# Reading an antibody interface, one mutation at a time

## The sequences and the site

The target is an ArsR family transcriptional regulator from Halobacteriales, a member of a family of DNA-binding proteins. The binder is an antibody Fv with a heavy and a light chain. Residues are numbered sequentially along each chain shown.

Target sequence: MVELDDVHEQILDLLHDGRATQAMMSDELNYSSQHIYTNMKVLLAADYVEKVHETSALYELKHDPRTSDSND

Starting design: VH: QVQLQQSGPELVRPGVSVKISCKGSGYTSNFFYLHWVKQSHAKSLEWIGVFHLGNGKTNYNQKFKGRATMTVDKSSSTAYMELARLTSEDSAIYYCARVRILYSRGKYEYYWGQGTSVTVSS VL: DIVLTQSPASLAVSLGQRATISCRASESVKKRRYSYMNWFQQKPGQPPKLLISAASNLASGVPARFIGSGSGTDFSLNIHPVEEDDTAMYFCQQSLKYPWTFGGGTKLEIK

The two are predicted to dock like this:
Amino acid sequence: MVELDDVHEQILDLLHDGRATQAMMSDELNYSSQHIYTNMKVLLAADYVEKVHETSALYELKHDPRTSDSND
Amino acid sequence: QVQLQQSGPELVRPGVSVKISCKGSGYTSNFFYLHWVKQSHAKSLEWIGVFHLGNGKTNYNQKFKGRATMTVDKSSSTAYMELARLTSEDSAIYYCARVRILYSRGKYEYYWGQGTSVTVSS
Amino acid sequence: DIVLTQSPASLAVSLGQRATISCRASESVKKRRYSYMNWFQQKPGQPPKLLISAASNLASGVPARFIGSGSGTDFSLNIHPVEEDDTAMYFCQQSLKYPWTFGGGTKLEIK
């Protein structure tokens, strides 16, 4: 089971409202680009987020482990 | 502040359908979850379902599945809930509510419509 | 479905005293950091108004005399000191699982 830090939860909260780039996450959440990049790897590997397309810089919510709506 | 304007009161006979509208003003990107709630008999509250305004996904209370249909007209920023085959048990006030959840902080924000009264009489 | 049992169904409290409303869930509404129990106030002719989210988080613009507590299955809303404007219906509501469910309500009157 993946342990979620504050940055992971903030990214997931942001993606509930729609697609975002890592730059948008960095700006909106006030984290460095490297911090976002590192922590997005965790969310991508857990299959909680995904790219809109294989080559896109745009990400969207796939599954939120914090909610029953995502588990249904 | 975000405001939800619902359609006016409905007086209908049993067996027909009613379609309630819920129009948003001050529409924001961070309130994508639209819920519908029934309040019958003074104070009894029942959740009908939720519609995600961005991707159109729905979840219905099983009690209303097959009778309730939630839709959205994006061009007018108006959501609809249609309830079919009405009986006297469906006489109630129906609310729409837009909900934002910040799970990182355990914080919820609700913006409710004013309610739509439906009276089913023979 | 998670059944929420509120008590009492009604209470009358003297101005300035404490009102306590209880809500018990038929199964835990806790997941990870939070218990997903919310409290609403409803005055006649108005939609519900959020007071408390996630058991104890005070909603924006709500006075600090509203205090939510509890975890898992047992929750309470405390109002102290009670003021005239607090005459209303109060509902608990769980948001962990669909269908979202509500308690039966508690009518609070000020003597």

The site combines a helical stretch of the target, from Asp6 to Asp17, with its N-terminal residues and the loop from Asp64 to Asp72. It is rich in acid: Asp6, Glu9, Asp13, Asp17 and Asp69 all lie here. In the starting model, light-chain Arg33 forms salt bridges with the target's Asp6 and Glu9, heavy-chain Ser104 hydrogen-bonds to Asp13, and heavy-chain Tyr103 lies against His16, Arg66 and Thr67.

Everything below is computed, not measured: a structure prediction model supplies the complexes, and its interface score, not an assay, decides each outcome. Each mutant is compared with the working design, the best one so far.

## CDR-H2 and CDR-L1

Rate heavy-chain Gly54Leu + light-chain Tyr36Arg as positive, negative, or null for affinity.

Prediction: Positive, most likely, and by a large margin; the pair enters the working design. Light-chain Tyr36 has no steady target contact, whereas Arg36 hydrogen-bonds through its side chain to the backbone of the target's Arg66. Nearby, light-chain Arg32 gains contacts with Met1 and the backbone of Val2. Heavy-chain residue 54 shows no steady contact before or after. A long, polar arginine probably helps by reaching the loop, but the two mutations are not separated.

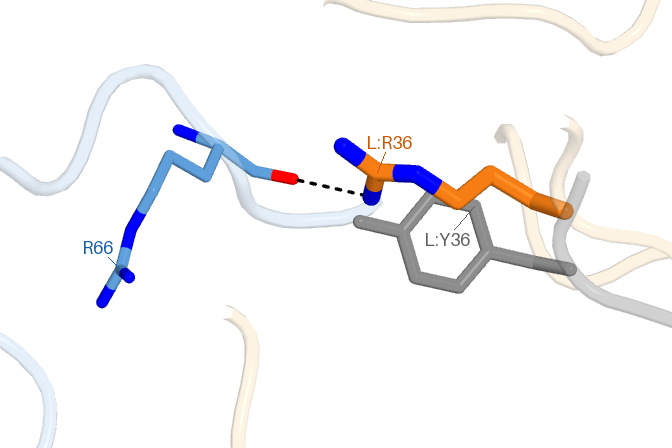
Light-chain Tyr36Arg near the target's Arg66, with the old side chain in gray, the new one in orange and target residues in blue. These views use one predicted model apiece and draw its polar contacts as dashes; only those that persist from model to model count as bonds in the text.

Say what heavy-chain His52Tyr does to the interaction with the target.

Prediction: It tightens the interaction, a plain gain, and the mutation is kept. His52 makes no steady contact; Tyr52 hydrogen-bonds to the target's His16. The likely reason is that tyrosine's larger side chain carries a hydroxyl able to bond with this polar residue.

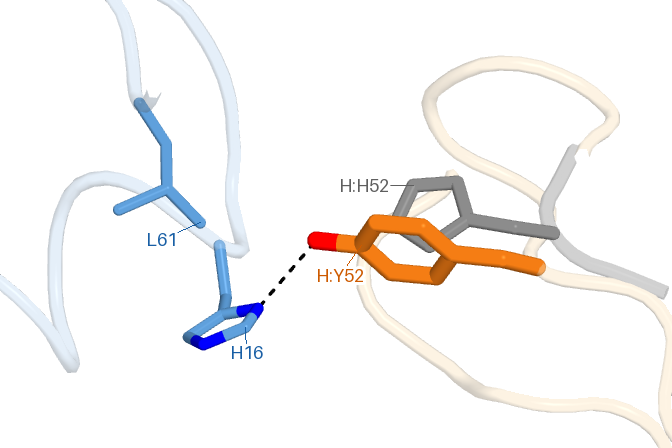
Heavy-chain His52Tyr, with the target's His16 and Leu61.

## CDR-H3, CDR-L3 and CDR-H1

Would one anticipate the heavy-chain Ser104Leu + light-chain Leu96Asn mutant to bind the target less well than the working design?

Prediction: Yes, weaker binding is anticipated, and the working design stands. Ser104 bonds to Asp13 through both backbone and side chain; Leu104 keeps only the backbone bond, while resting against Asp6, Glu9 and Gln10. Light-chain residue 96 has only slight contact either way, and light-chain Lys31 loses bonds to the backbones of Pro65 and Thr67. Leucine's inability to hydrogen-bond through its side chain probably matters, though the pair hides each mutation's share.

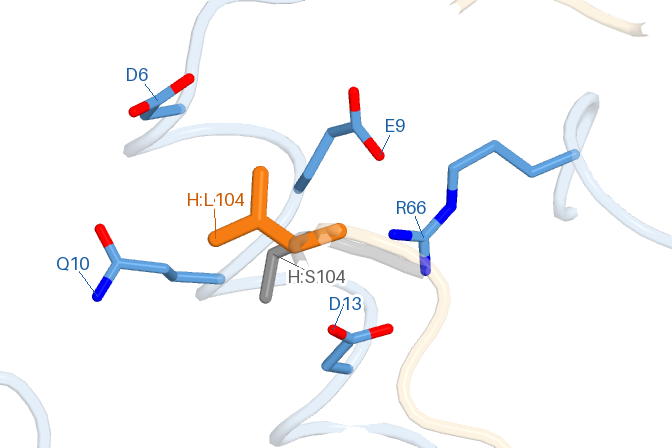
Heavy-chain Ser104Leu among the target's Asp6, Glu9, Gln10, Asp13 and Arg66.

How would binding to the target shift if the binder took on heavy-chain Phe31Arg?

Prediction: It would likely weaken, so the working design is unchanged. Phe31 sits against Asp17; Arg31 spreads over His16, Asp17 and Gly18. A positive charge beside an aspartate sounds attractive, yet no salt bridge appears in the model. The contacts do not explain the loss.

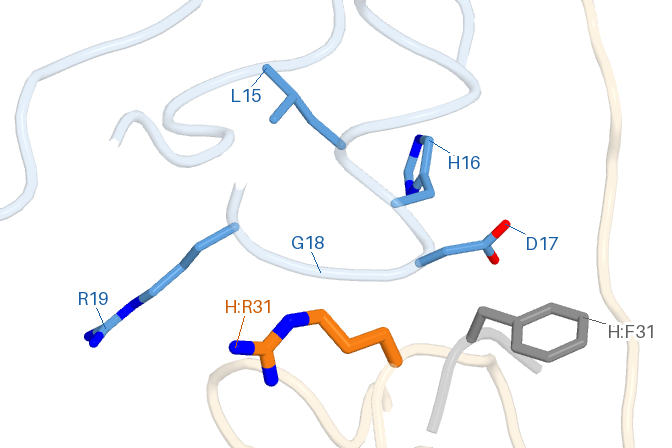
Heavy-chain Phe31Arg, with the target's Leu15, His16, Asp17, Gly18 and Arg19.

Does heavy-chain Leu34Met + Leu102Ile leave the binding affinity of the binder intact?

Prediction: Yes, affinity is about intact, and the working design carries on without the pair. Residue 34 has no steady target contact in either form. At 102, leucine rests against Asp13 and isoleucine meets it only lightly. All of these side chains are nonpolar and similar in size, which may be why so little changes.

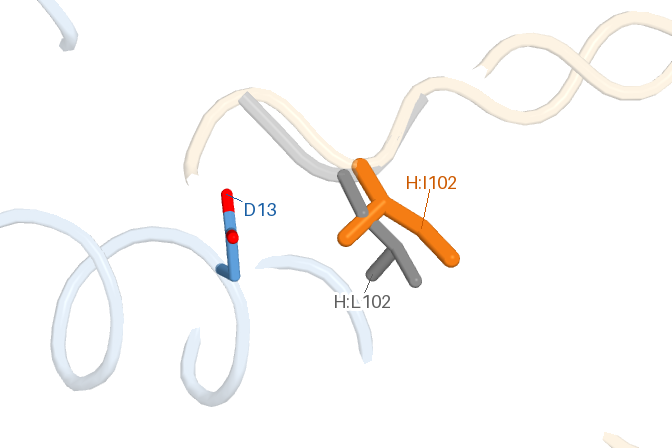
Heavy-chain Leu102Ile beside the target's Asp13.

## CDR-H2, with CDR-H3, CDR-H1 and CDR-L1

Comment on whether heavy-chain Tyr52Phe + Leu102Ala favours or disfavours binding to the target.

Prediction: It disfavours binding, strongly, and is not adopted. Tyr52 hydrogen-bonds to His16 and Leu102 lies against Asp13 in the working design; the mutant has no dependable modelled placement. Phenylalanine lacks the hydroxyl and alanine is much smaller than leucine, so both contacts probably suffer, in unknown proportion.

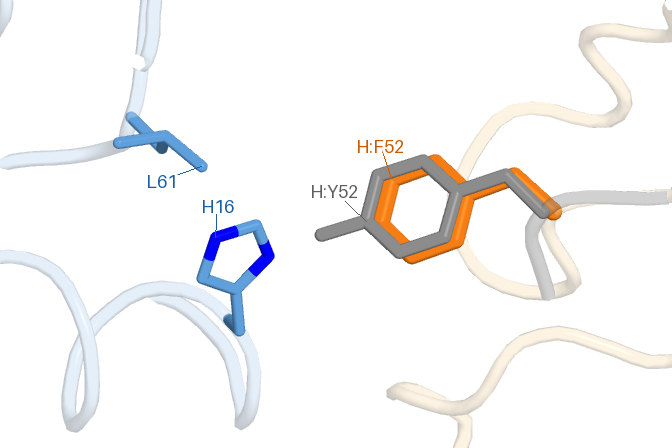
Heavy-chain Tyr52Phe laid onto the earlier design's pose, with the target's His16 and Leu61.

Rate heavy-chain Phe31Arg + light-chain Arg32Lys as positive, negative, or null for affinity.

Prediction: Negative, most likely, and by a large margin; the working design stays. Light-chain Arg32 touches Met1, Leu4 and Pro65 and bonds to the backbone of Val2, but the mutant's placement is too uncertain to show what replaces this. Phe31Arg alone costs less against the same working design, so Arg32Lys probably adds harm. Lysine keeps the charge, which suggests that charge alone is not enough here.

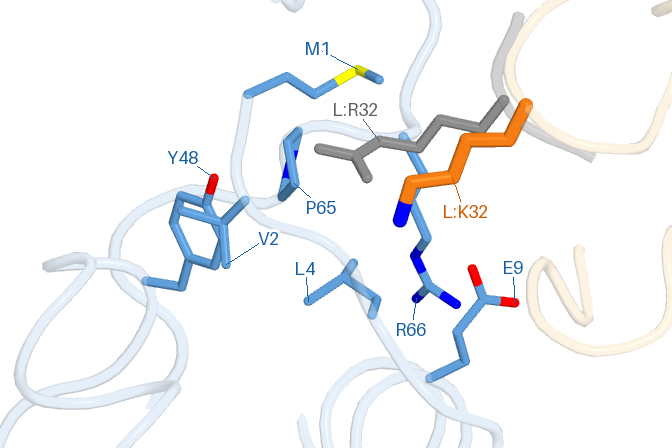
Light-chain Arg32Lys laid onto the earlier design's pose, with the target's Met1, Val2, Leu4, Glu9, Tyr48, Pro65 and Arg66.

Say what heavy-chain Leu54Phe + Ser104Ala does to the interaction with the target.

Prediction: It loosens the interaction considerably, and neither mutation is kept. Ala104 retains the backbone bond to Asp13 and the contacts with Glu9 and Gln10, but loses the side-chain bond to Asp13. Leu54's light contacts with Leu15, His16 and Gly18 vanish with phenylalanine, and Tyr52 swaps its bond to His16 for one to Asp69. Losing the serine hydroxyl is a probable contributor, but the pair leaves the blame shared.

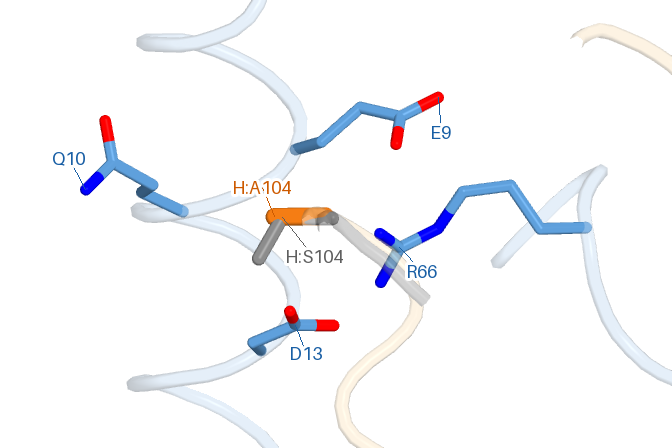
Heavy-chain Ser104Ala, with the target's Glu9, Gln10, Asp13 and Arg66.

Would one anticipate the heavy-chain Asn59Glu mutant to bind the target less well than the working design?

Prediction: No, comparable binding is anticipated, and the working design remains as it is. Asn59 has only a slight contact with Asp69, and Glu59 has no steady one. With so little contact at the outset, there is probably little to lose, even though glutamate brings a negative charge to an acidic region.

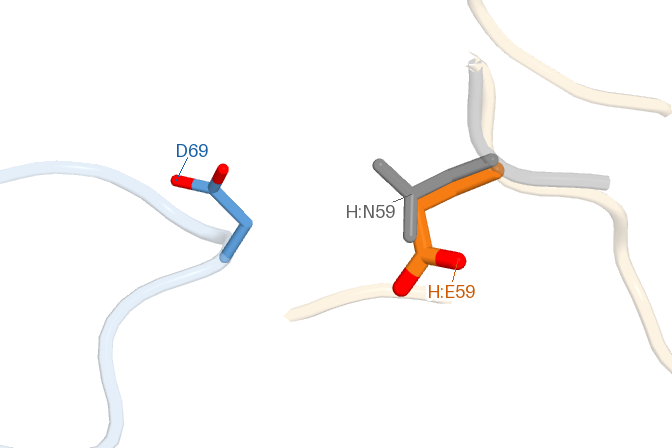
Heavy-chain Asn59Glu near the target's Asp69.

## CDR-H1, CDR-H3 and CDR-L3

How would binding to the target shift if the binder took on heavy-chain Phe32His + Leu34Met?

Prediction: It would probably strengthen, plainly, and both mutations join the working design. Phe32 has no steady contact there; His32 rests against His16 and hydrogen-bonds to Asp17. Residue 34 still makes no steady contact. Histidine's polar ring probably suits this acidic spot better than phenylalanine's, although the trial does not isolate it from Leu34Met.

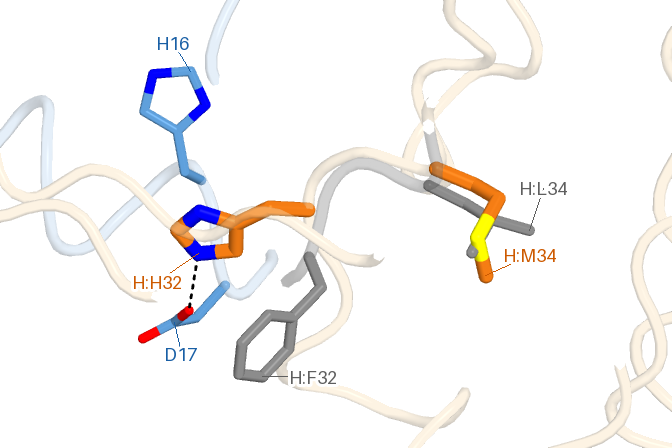
Heavy-chain Phe32His and Leu34Met, with the target's His16 and Asp17.

Does heavy-chain Tyr103Lys + light-chain Tyr98Asp leave the binding affinity of the binder intact?

Prediction: No, affinity drops sharply, and the working design is retained. Heavy-chain Tyr103 lies against Arg66 and Thr67, with a backbone bond to Asp13; light-chain Tyr98 covers Ser68 and Asp69. No reliable arrangement is modelled for the mutant. Removing two broad aromatic side chains probably strips away contact surface, but the share of each is unknown.

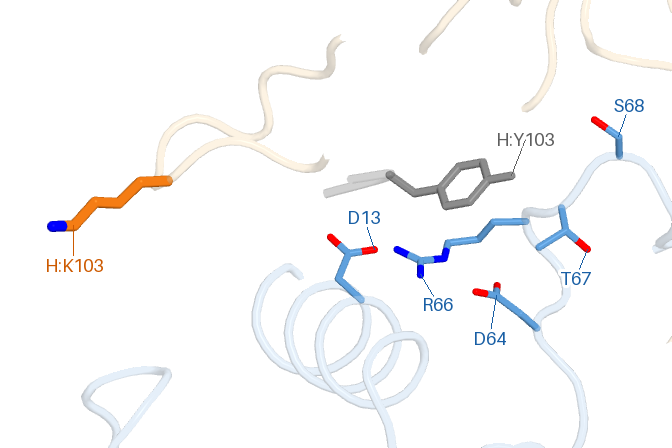
Heavy-chain Tyr103Lys laid onto the earlier design's pose, with the target's Asp13, Asp64, Arg66, Thr67 and Ser68.

Comment on whether heavy-chain Arg100Leu favours or disfavours binding to the target.

Prediction: It disfavours binding, by a large margin, and is left out. Arg100 forms a salt bridge with Asp17. Leucine has no charge and cannot form one, which is the likely reason for the loss. The mutant's own pose is not dependable. As a single mutation, this result belongs to position 100 alone.

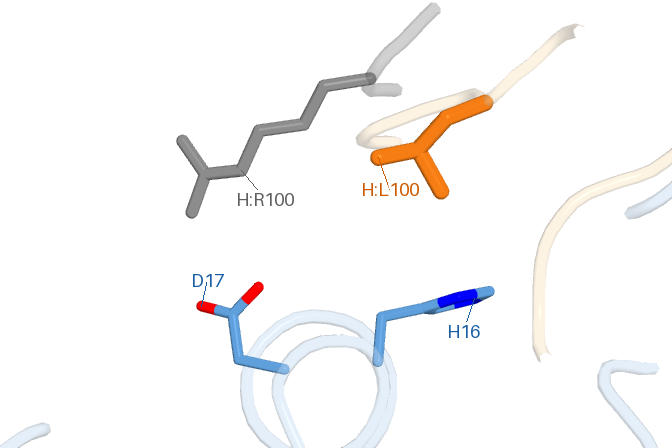
Heavy-chain Arg100Leu, with the target's His16 and Asp17.

Rate heavy-chain Tyr52Arg + Tyr103Gly as positive, negative, or null for affinity.

Prediction: Negative, most likely, and heavily so; the working design holds its place. The mutations remove Tyr52, which bonds to His16, and the Tyr103 side chain, which lies against Arg66 and Thr67. Glycine has no side chain to cover that surface, a probable part of the cost. The modelled placement is unreliable, and the two effects cannot be divided.

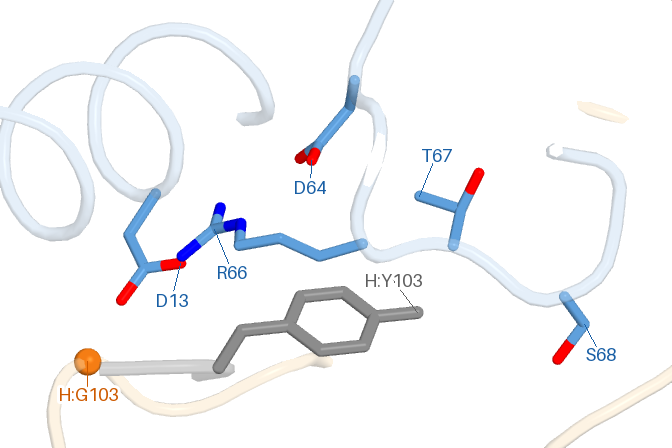
Heavy-chain Tyr103Gly laid onto the earlier design's pose, with the target's Asp13, Asp64, Arg66, Thr67 and Ser68.

## CDR-H1 and CDR-H2

Say what heavy-chain His32Val does to the interaction with the target.

Prediction: It loosens the interaction, a plain loss, so His32 stays. Histidine's hydrogen bond to Asp17 disappears, and valine keeps only slight contact with His16 and Asp17. Valine is nonpolar and cannot replace that bond, the probable reason. This single mutation supports a real role for His32 in the model.

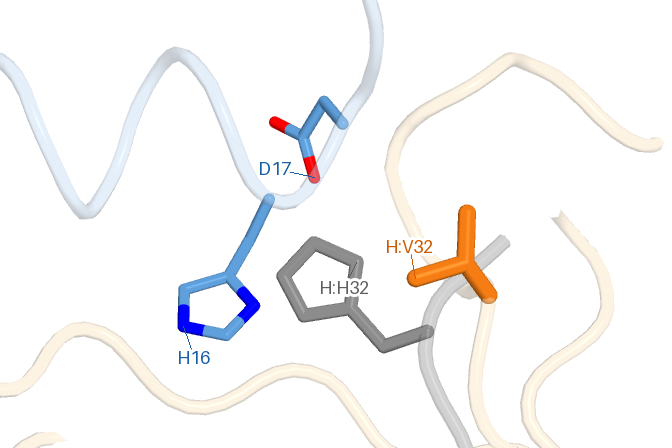
Heavy-chain His32Val, with the target's His16 and Asp17.

Would one anticipate the heavy-chain Leu54Tyr mutant to bind the target less well than the working design?

Prediction: Yes, weaker binding is anticipated, and Leu54 remains. Leucine lightly meets Leu15, His16 and Gly18; tyrosine instead hydrogen-bonds to the target's Glu60. On paper that looks like a fair exchange, so the contacts do not account for the result.

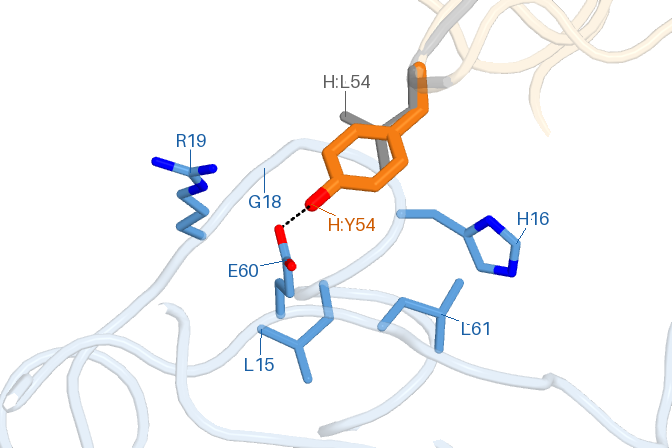
Heavy-chain Leu54Tyr, with the target's Leu15, His16, Gly18, Arg19, Glu60 and Leu61.

## CDR-H3 and CDR-L3

How would binding to the target shift if the binder took on heavy-chain Ser104Asp?

Prediction: It would likely weaken greatly, and the working design keeps Ser104. Serine bonds to Asp13 and sits against Glu9 and Gln10. Aspartate puts a negative charge beside two acidic target residues, so repulsion is the probable cause. The mutant has no trustworthy pose.

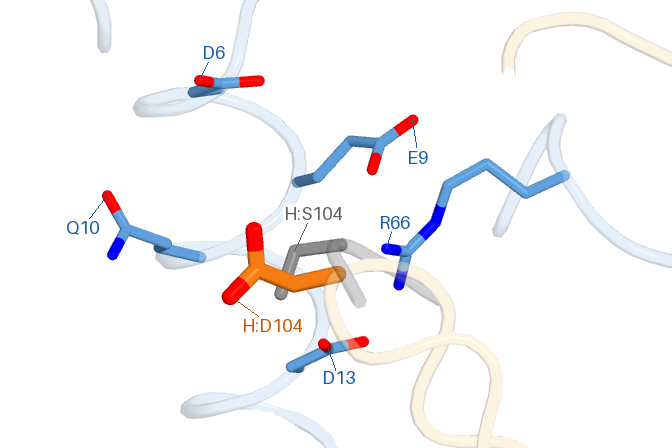
Heavy-chain Ser104Asp, with the target's Asp6, Glu9, Gln10, Asp13 and Arg66.

Does heavy-chain Ile101His leave the binding affinity of the binder intact?

Prediction: No, affinity falls steeply, and Ile101 is retained. Residue 101 has the same slight contact with Asp13 in both forms, while neighbouring Leu102 loses its contact with that residue. This seems a small change for so large a loss, and the contacts leave most of it unexplained.

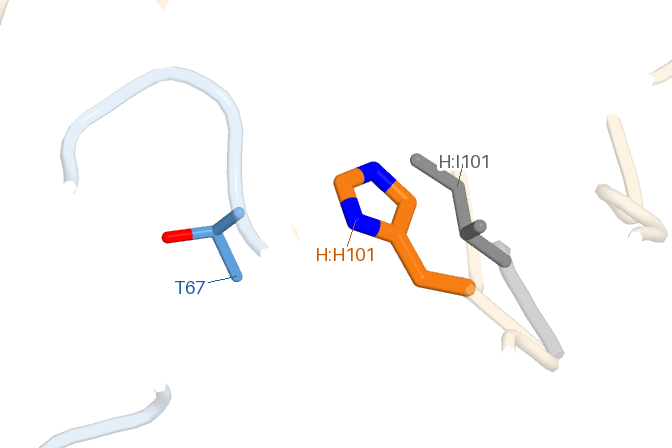
Heavy-chain Ile101His, with the target's Thr67.

Comment on whether heavy-chain Tyr103Lys + light-chain Tyr98Asn favours or disfavours binding to the target.

Prediction: It disfavours binding, strongly, and the working design is unchanged. The contacts at stake are those of heavy-chain Tyr103 with Arg66 and Thr67, and of light-chain Tyr98 with Ser68 and Asp69. The mutant cannot be placed with confidence. Asparagine is neutral, so a negative charge at light-chain 98 is not needed for a large loss; missing aromatic surface remains a plausible reason. Again, the pair is not separated.

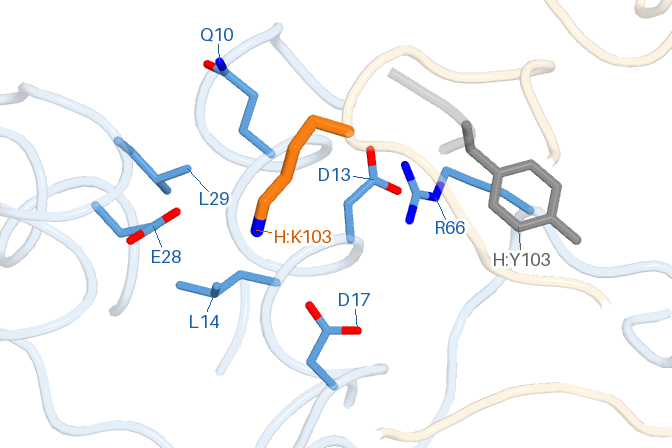
Heavy-chain Tyr103Lys laid onto the earlier design's pose, with the target's Gln10, Asp13, Leu14, Asp17, Glu28, Leu29 and Arg66.

## The whole complex

The overall best is the working design after heavy-chain Phe32His + Leu34Met. It also carries heavy-chain His52Tyr and Gly54Leu and light-chain Tyr36Arg, and it is predicted to bind far better than the starting design.

Final design: VH: QVQLQQSGPELVRPGVSVKISCKGSGYTSNFHYMHWVKQSHAKSLEWIGVFYLLNGKTNYNQKFKGRATMTVDKSSSTAYMELARLTSEDSAIYYCARVRILYSRGKYEYYWGQGTSVTVSS VL: DIVLTQSPASLAVSLGQRATISCRASESVKKRRYSRMNWFQQKPGQPPKLLISAASNLASGVPARFIGSGSGTDFSLNIHPVEEDDTAMYFCQQSLKYPWTFGGGTKLEIK

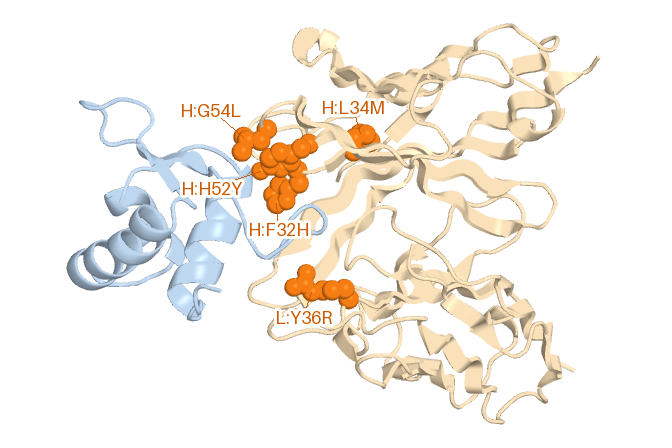
The whole final complex, with the target in pale blue, the binder in pale orange and the side chains that differ from the start as orange spheres.

## What this target wants from a binder

The predictions favor a binder that answers the target's acidic helix with positive charge and hydrogen bonds. Heavy-chain position 100 wants arginine for Asp17, the clearest single-mutation lesson on charge. Position 32 wants histidine, which meets His16 and Asp17 better than valine does. Position 104 wants serine: aspartate fails alone, and leucine and alanine fail in pairs.

Aromatic side chains seem to suit heavy-chain 52 and 103 and light-chain 98. Tyr52 gains support from its own trial, but the evidence for the other two comes only from paired mutations. On the light chain, Arg32 and Arg36 appear useful for reaching the target's N-terminus and loop, with the same caution about pairs. Arg33, paired with Asp6 and Glu9, is untested.

The predictions also favor keeping leucine at heavy-chain 54 over tyrosine, and isoleucine at 101 over histidine, though the contacts explain neither well. Position 59 looks tolerant of glutamate, and 102 accepts isoleucine alongside Leu34Met. What to avoid is added negative charge beside Asp13 and Glu9, loss of the Arg100 salt bridge, and the assumption that any positive charge near an acid will help: arginine at heavy-chain 31 is predicted to weaken binding.